The target is a Bet v I/Major latex protein domain-containing protein from Linum.

Target sequence: MGVIRGKICHEFPVEAPASVVWQSYRGLELSRLVNELMPHLVGTAEVVEGDGSAGTIVKLIFPPGTPGIGYLKGVFRIMDDEKRVRESDVFEGGYLHLGFDRYTIRIEIVDDDVHMHRSIVRSTVKYELKDDSKAHLLSQLSIQMHITIAHVVGDYIVNDRKKLTHPS

Starting nanobody, numbered sequentially along the chain: EVQLVESGGGLVQPGGSLRLSCTTSTSLYYIYSVGWYRQAPGKQRELVASITVFDSTTYADSMKGRFTISRDNARNTVFLEMNNLTTEDTAVYYCNAKKYSGRTKLYDYWGQGTQVTVSS

The predicted pose of the binder on its target:
């Protein structure tokens, strides 16, 4: 019985510099925006422990009526302001409750080398299943939550930049 | 406010197939779910299929295996593939979108409907 490992990647362009976009993703800012902009799309984030640095634990409670256990808990493994990279492991609920053995979300904010006013939100889900008997679970895996977050946060950033006197 | 435009209805022979389309005026990323309902003469409107912003799908038991709902976020369009149609599938098919306005209010938006007729 072999271990199944894989990843799903999506890139979303934002009409703002990477340093500006990162301010919405760093630390606990993404959790705040999920709560403010997406409680009925994504859910409600609660900080269980930590200040937004590596080791922080966040519980995401899914919207009412979501099938399954209704939440996940993740721990921040990487929160790197210089590289503009964040990475979280789910350790309870979510896809782990469904039967996945590992689920990691990595988000990188990268510069567009050609267009300095533009950057890319790169979302990568990394997953693991301990053996081939679980391969049927792959049909249920989706990165769509992170795509929705990137789209909604990206729109928020662009609209906020139109207010030059009130940068977020 | 979400405006919905259905297309793809029409006349089809038994055993045939149709693809319905529902295009939304608002990005699908902001719409919690889009679904298809149908209403035959003298019957109540019933759910056929729905899909959430997270790709979670729901089908009425009688539609499972014959109908497939999907979405294209880039085109703000939700599709219903209907296969192996019978005369019992004849109805007006309505697109429905459920979208939150503000933090607490969930609103239903409905299209005008598209007629599907299965007849020899």

Nothing here is measured in a lab: every structure is computed, and every effect is judged from a model's prediction of the interface.

If we swap in I31W and Y100I, does the model hold the target any differently? The binder's Ile31, in CDR1, grazes target Leu41, and its Tyr100, in CDR3, rests on target His40. Yes, predicted binding falls sharply, and we keep the starting design as the template, our best so far. The candidate has no reliable pose. Tryptophan may be too bulky, or the tyrosine ring may be missed, but we cannot separate the two.

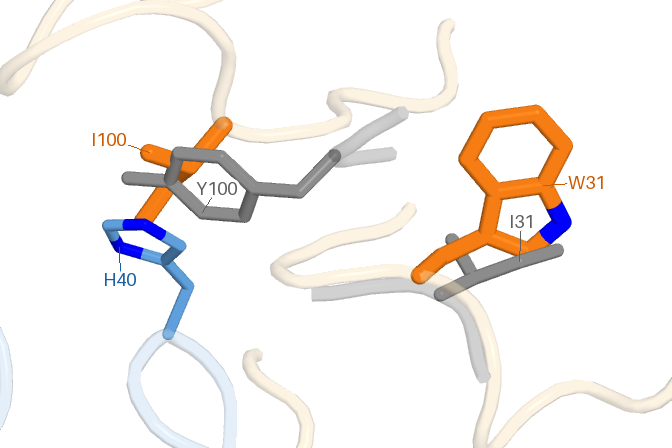
Y100I and I31W laid onto the template's pose near target His40, with old side chains gray, new ones orange and target residues blue. Each close-up shows one of several predicted models, with close polar atoms joined by dashes; only those that persist from model to model count as bonds in the text.

Are I31M and T104S expected to increase affinity? Ile31 and CDR3's Thr104 only brush the target, at Leu41 and His40 respectively. No, a large decrease is expected. Again the model cannot place the binder with confidence. Such faint contacts do not explain the loss, though either branched side chain might help shape its loop.

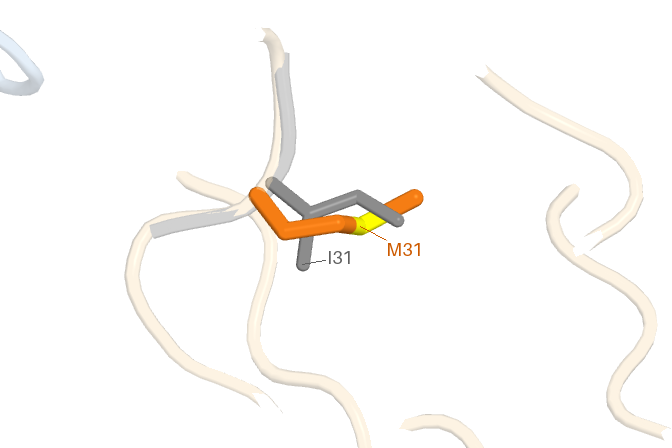
I31M laid onto the template's pose, with no target residue close enough to draw.

How would binding shift if the binder took on Y30G? Tyr30 in CDR1 lies against target His151 and Val152 and hydrogen-bonds to Asp155. Predicted binding weakens, and no dependable pose emerges. Glycine offers neither a ring nor a hydroxyl, so it probably gives up this grip on the target's helix while loosening the loop.

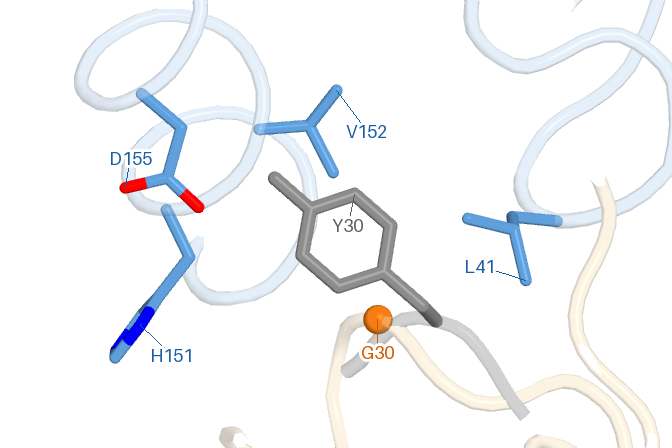
Y30G beside target Leu41, His151, Val152 and Asp155.

With F54L, would the binder hold on more firmly? Phe54 in CDR2 sits on a hydrophobic patch of the target formed by Leu41, Val42 and Met145. Yes, the model has it holding more firmly, and this candidate becomes the template. Leu54 keeps Val42 and Met145, while neighboring Val53 now meets Leu41 and makes a backbone hydrogen bond to target Thr148. A smaller hydrophobic side chain may let the loop settle closer.

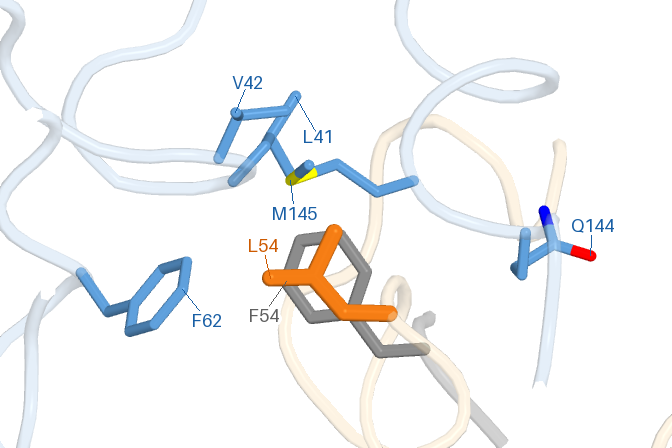
F54L among target Leu41, Val42, Phe62, Gln144 and Met145.

Does V53T make the binder bind better? Val53 in CDR2 touches target Leu41 and Thr148, with that backbone bond to the latter. No, predicted binding stays about the same, so we keep valine. Thr53 retains Leu41 but loses Thr148. Its similar branched shape may be enough, which suggests that the backbone bond is dispensable.

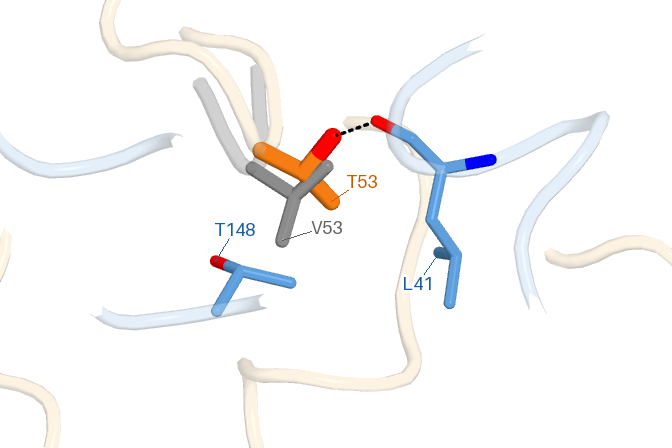
V53T next to target Leu41 and Thr148.

If we swap in Y32T, does the hold change? Tyr32 in CDR1 leans on target Pro63 and hydrogen-bonds to Thr66. Yes, the binder is predicted to hold on better, and Thr32 joins the template. It trades those contacts for a hydrogen bond to the backbone of target His40. A short polar side chain may fit beside this target loop more easily than a large ring.

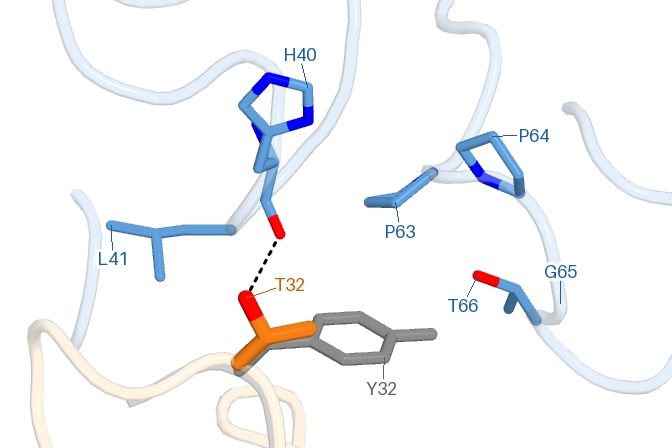
Y32T with target His40, Leu41 and the stretch from Pro63 to Thr66.

Are Y29F and L54F expected to raise affinity? Tyr29 in CDR1 covers Ile147, Thr148 and His151 on the target's helix, and Leu54 contacts target Val42 and Met145. No, a steep drop is expected. Phe29 keeps the same partners and Phe54 regains Leu41, but binder Val53 loses its bond to Thr148 and binder Asp55 stops packing against target Ser142. Undoing the earlier gain at 54 plausibly contributes, though the missing hydroxyl at 29 may matter too.

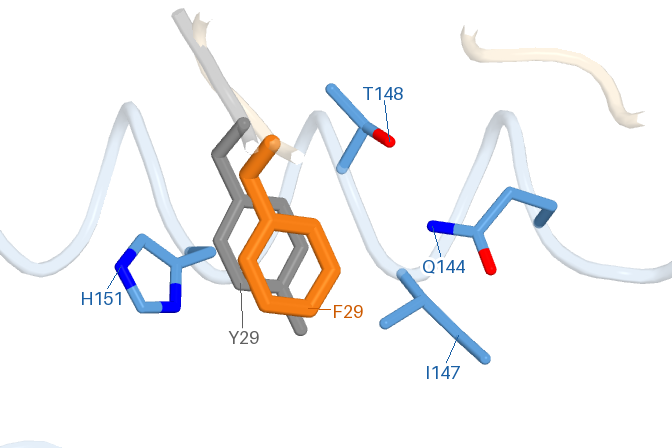
Y29F against target Gln144, Ile147, Thr148 and His151.

How would binding shift with Y29N and D55T? Tyr29 lies on that same helix, while Asp55 in CDR2 hydrogen-bonds to target Ser142 and touches Gln144. It is predicted to strengthen, and both mutations enter the template. Asn29 hydrogen-bonds to target Gln144, Thr148 and His151, and Thr55 rests on Gln144. The binder's framework residues Arg71 and Asn73 gain a hydrogen bond and a packing contact, respectively, with Gln144, and CDR3's Arg103 bonds to the backbone of target Asn35.

Meanwhile, the binder's Thr32 and Val53 lose their hydrogen bonds, and Leu54 leaves Val42. An amide that both donates and accepts hydrogen bonds seems well suited to this polar face of the helix, but this candidate alone cannot divide the credit.

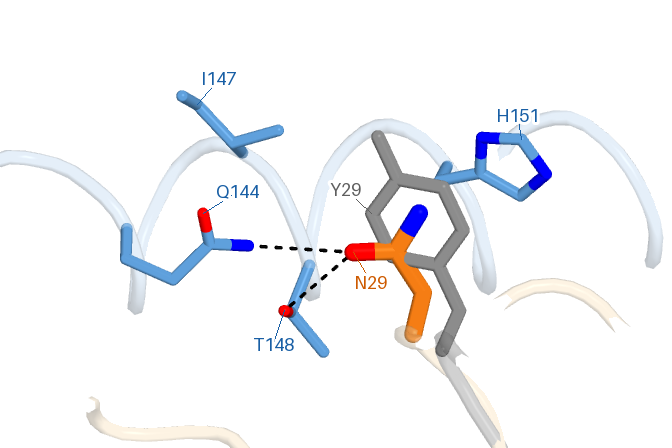
Y29N facing target Gln144, Ile147, Thr148 and His151.

Would N29M and S56L give a firmer hold? Asn29 makes those hydrogen bonds to the helix, and Ser56 in CDR2 touches target Pro67. No, the modelled hold is far weaker. Met29 lies on Ile147, Thr148 and His151 without hydrogen bonds, and Leu56 reaches target Thr66 as well as Pro67. Binder Val53 slips off Thr148, and the framework loses its newly gained Gln144 contacts. Extra hydrophobic contact apparently cannot replace the polar network, although either mutation could be responsible.

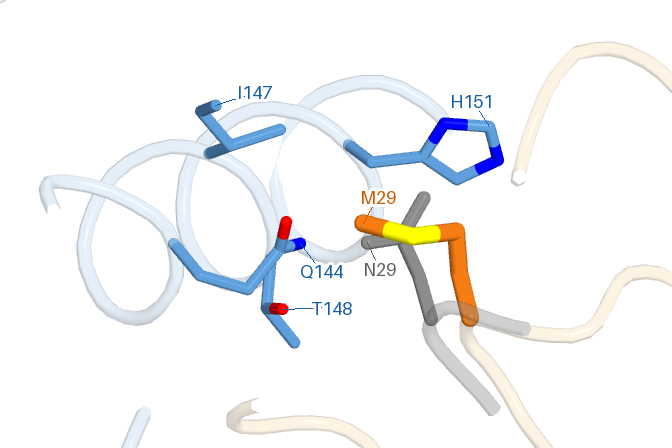
N29M alongside target Gln144, Ile147, Thr148 and His151.

Does S27G improve binding? Ser27 in CDR1 makes only glancing contact with target His151. No, predicted binding is worse. Gly27 has no consistent target contact, and the binder's Arg71 bond and Asn73 packing at Gln144 disappear. Serine may help mainly by steadying the loop that presents Asn29.

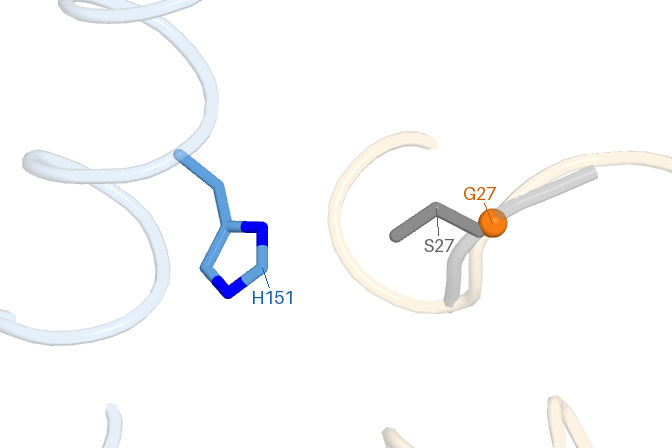
S27G near target His151.

If we swap in N29Y alone, is the hold any different? Asn29 is bonded to target Gln144, Thr148 and His151. Yes, the binder is predicted to lose much of its hold. Tyr29 returns to Ile147, Thr148 and His151 without hydrogen bonds. Binder Leu54 recovers Val42, but Arg71 and Asn73 lose their bond and packing at Gln144, and Arg103 lets go of target Asn35. This isolates position 29: in this template asparagine is strongly preferred, probably because its compact amide bonds to the helix and lets the framework approach.

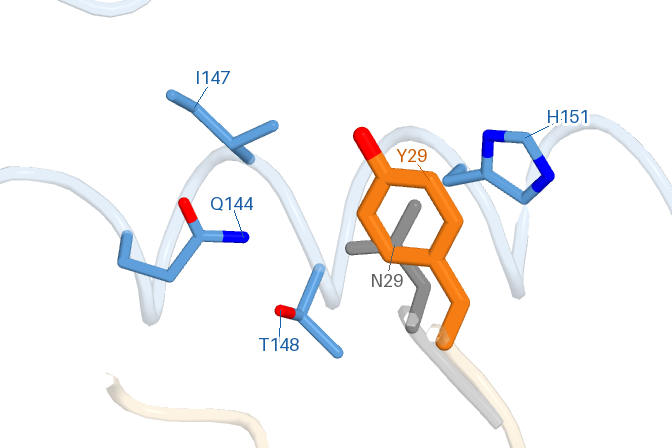
N29Y beside target Gln144, Ile147, Thr148 and His151.

Should we expect higher affinity from N29T and Y100R? Asn29 ties CDR1 to the target's helix, and Tyr100 rests on target His40. No, we should expect much lower affinity. The model finds no convincing pose. Threonine may be too short to reproduce the amide's bonds, and arginine may substitute poorly for an aromatic ring, but their effects are entangled.

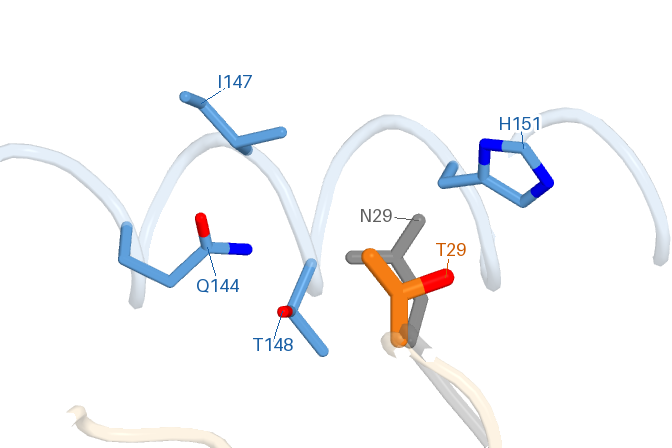
N29T laid onto the template's pose by target Gln144, Ile147, Thr148 and His151.

How would binding respond to T32V? In the present template, Thr32 only skims target His40 and Leu41. The prediction is that it weakens. Val32 skims the same residues, yet binder Arg71 loses its bond to Gln144 and Arg103 its bond to Asn35. Since the two side chains have nearly the same shape, the hydroxyl seems to matter, although the local contacts do not show how.

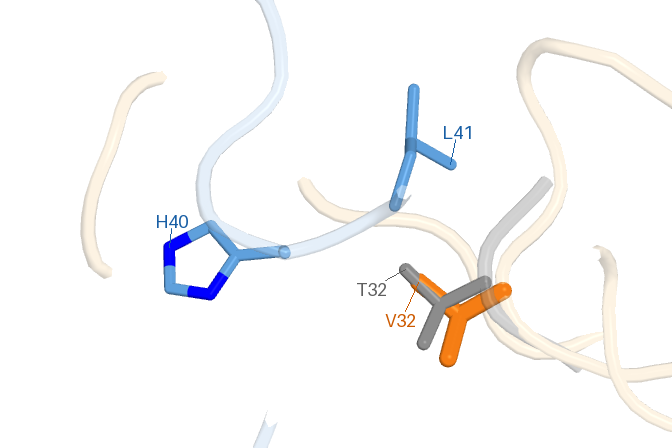
T32V close to target His40 and Leu41.

Would T32N make the hold firmer? We start again from Thr32 and its light touch on target His40 and Leu41. No, the computed hold is less firm. Asn32 does hydrogen-bond to the His40 backbone, but binder Arg71 loses its bond to Gln144. So that His40 bond is not sufficient, and threonine's advantage may come from being small, branched and polar at once.

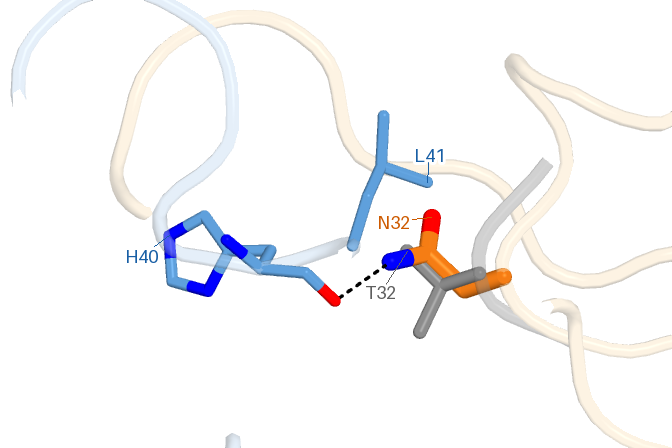
T32N next to target His40 and Leu41.

Do N29A and S56A make the binder bind better? Asn29 bonds to the target's helix, and Ser56 contacts target Pro67. No, predicted binding is far worse. Ala29 still touches Thr148 and His151, and Ala56 still touches Pro67, but the hydrogen bonds from 29 vanish. So do the Arg71 bond and Asn73 packing at Gln144, and Arg103's bond to Asn35. Small size alone seems insufficient at 29, though the mutation at 56 may share the blame.

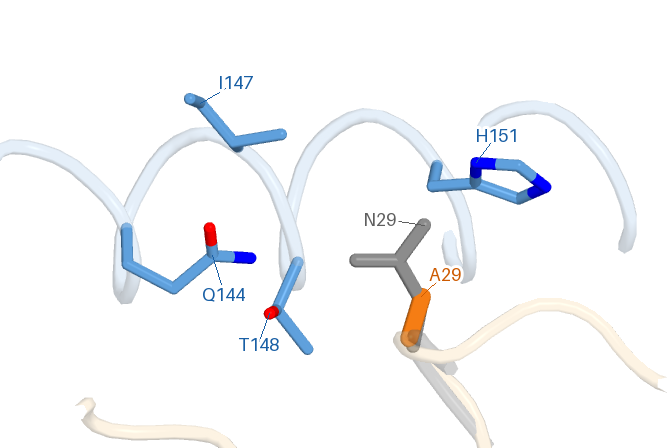
N29A opposite target Gln144, Ile147, Thr148 and His151.

If we swap in N29D and I31P, does the hold differ? Asn29 bonds to target Gln144, Thr148 and His151, and Ile31 grazes target Leu41. Yes, the predicted hold is much weaker, with no trustworthy pose. Aspartate replaces a hydrogen-bond donor with a negative charge, and proline constrains the CDR1 backbone. Either could disrupt the fit.

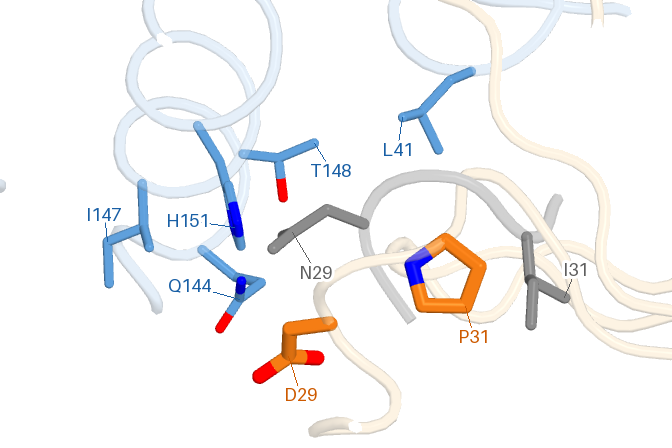
N29D and I31P laid onto the template's pose near target Leu41, Gln144, Ile147, Thr148 and His151.

The best design overall carries Y29N, Y32T, F54L and D55T. Its modelled interface is confident, and it is predicted to bind far better than the starting nanobody.

Final sequence: EVQLVESGGGLVQPGGSLRLSCTTSTSLNYITSVGWYRQAPGKQRELVASITVLTSTTYADSMKGRFTISRDNARNTVFLEMNNLTTEDTAVYYCNAKKYSGRTKLYDYWGQGTQVTVSS

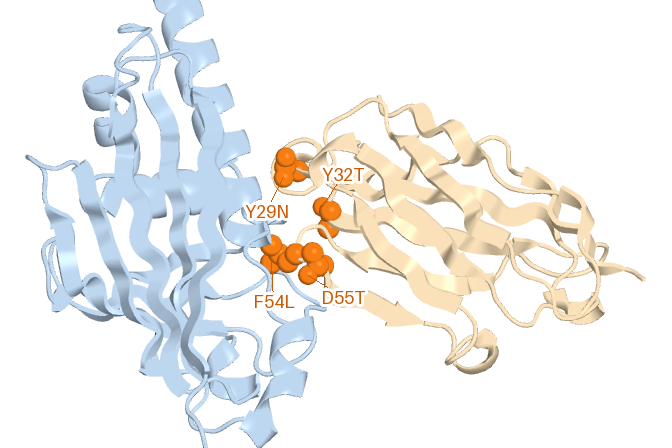
The final complex, with the target pale blue, the binder pale orange and the side chains that differ from the start as orange spheres.

What, then, does this target want? The predictions favor a polar grip on its helix. Binder Asn29 bonds to Gln144, Thr148 and His151, framework Arg71 and Asn73 converge on Gln144, and Tyr30 covers Val152 while bonding to Asp155. In CDR2 they favor modest hydrophobic side chains, with Val53 on target Leu41 and Thr148 and Leu54 on Met145, though threonine is tolerated at 53. Thr55 on Gln144, Ser56 on Pro67, Tyr100 on His40 and Arg103 at Asn35 and His40 complete the interface, but none is tested alone.

The predictions also favor keeping the binder's Ser27 and Thr32, despite their light contact. They argue against glycine at 27 or 30, tyrosine at 29, phenylalanine at 54, and tyrosine, valine or asparagine at 32. Every candidate that replaces Asn29, Ile31 or Tyr100 fares much worse in the model, although for the last two the evidence comes only from paired mutations.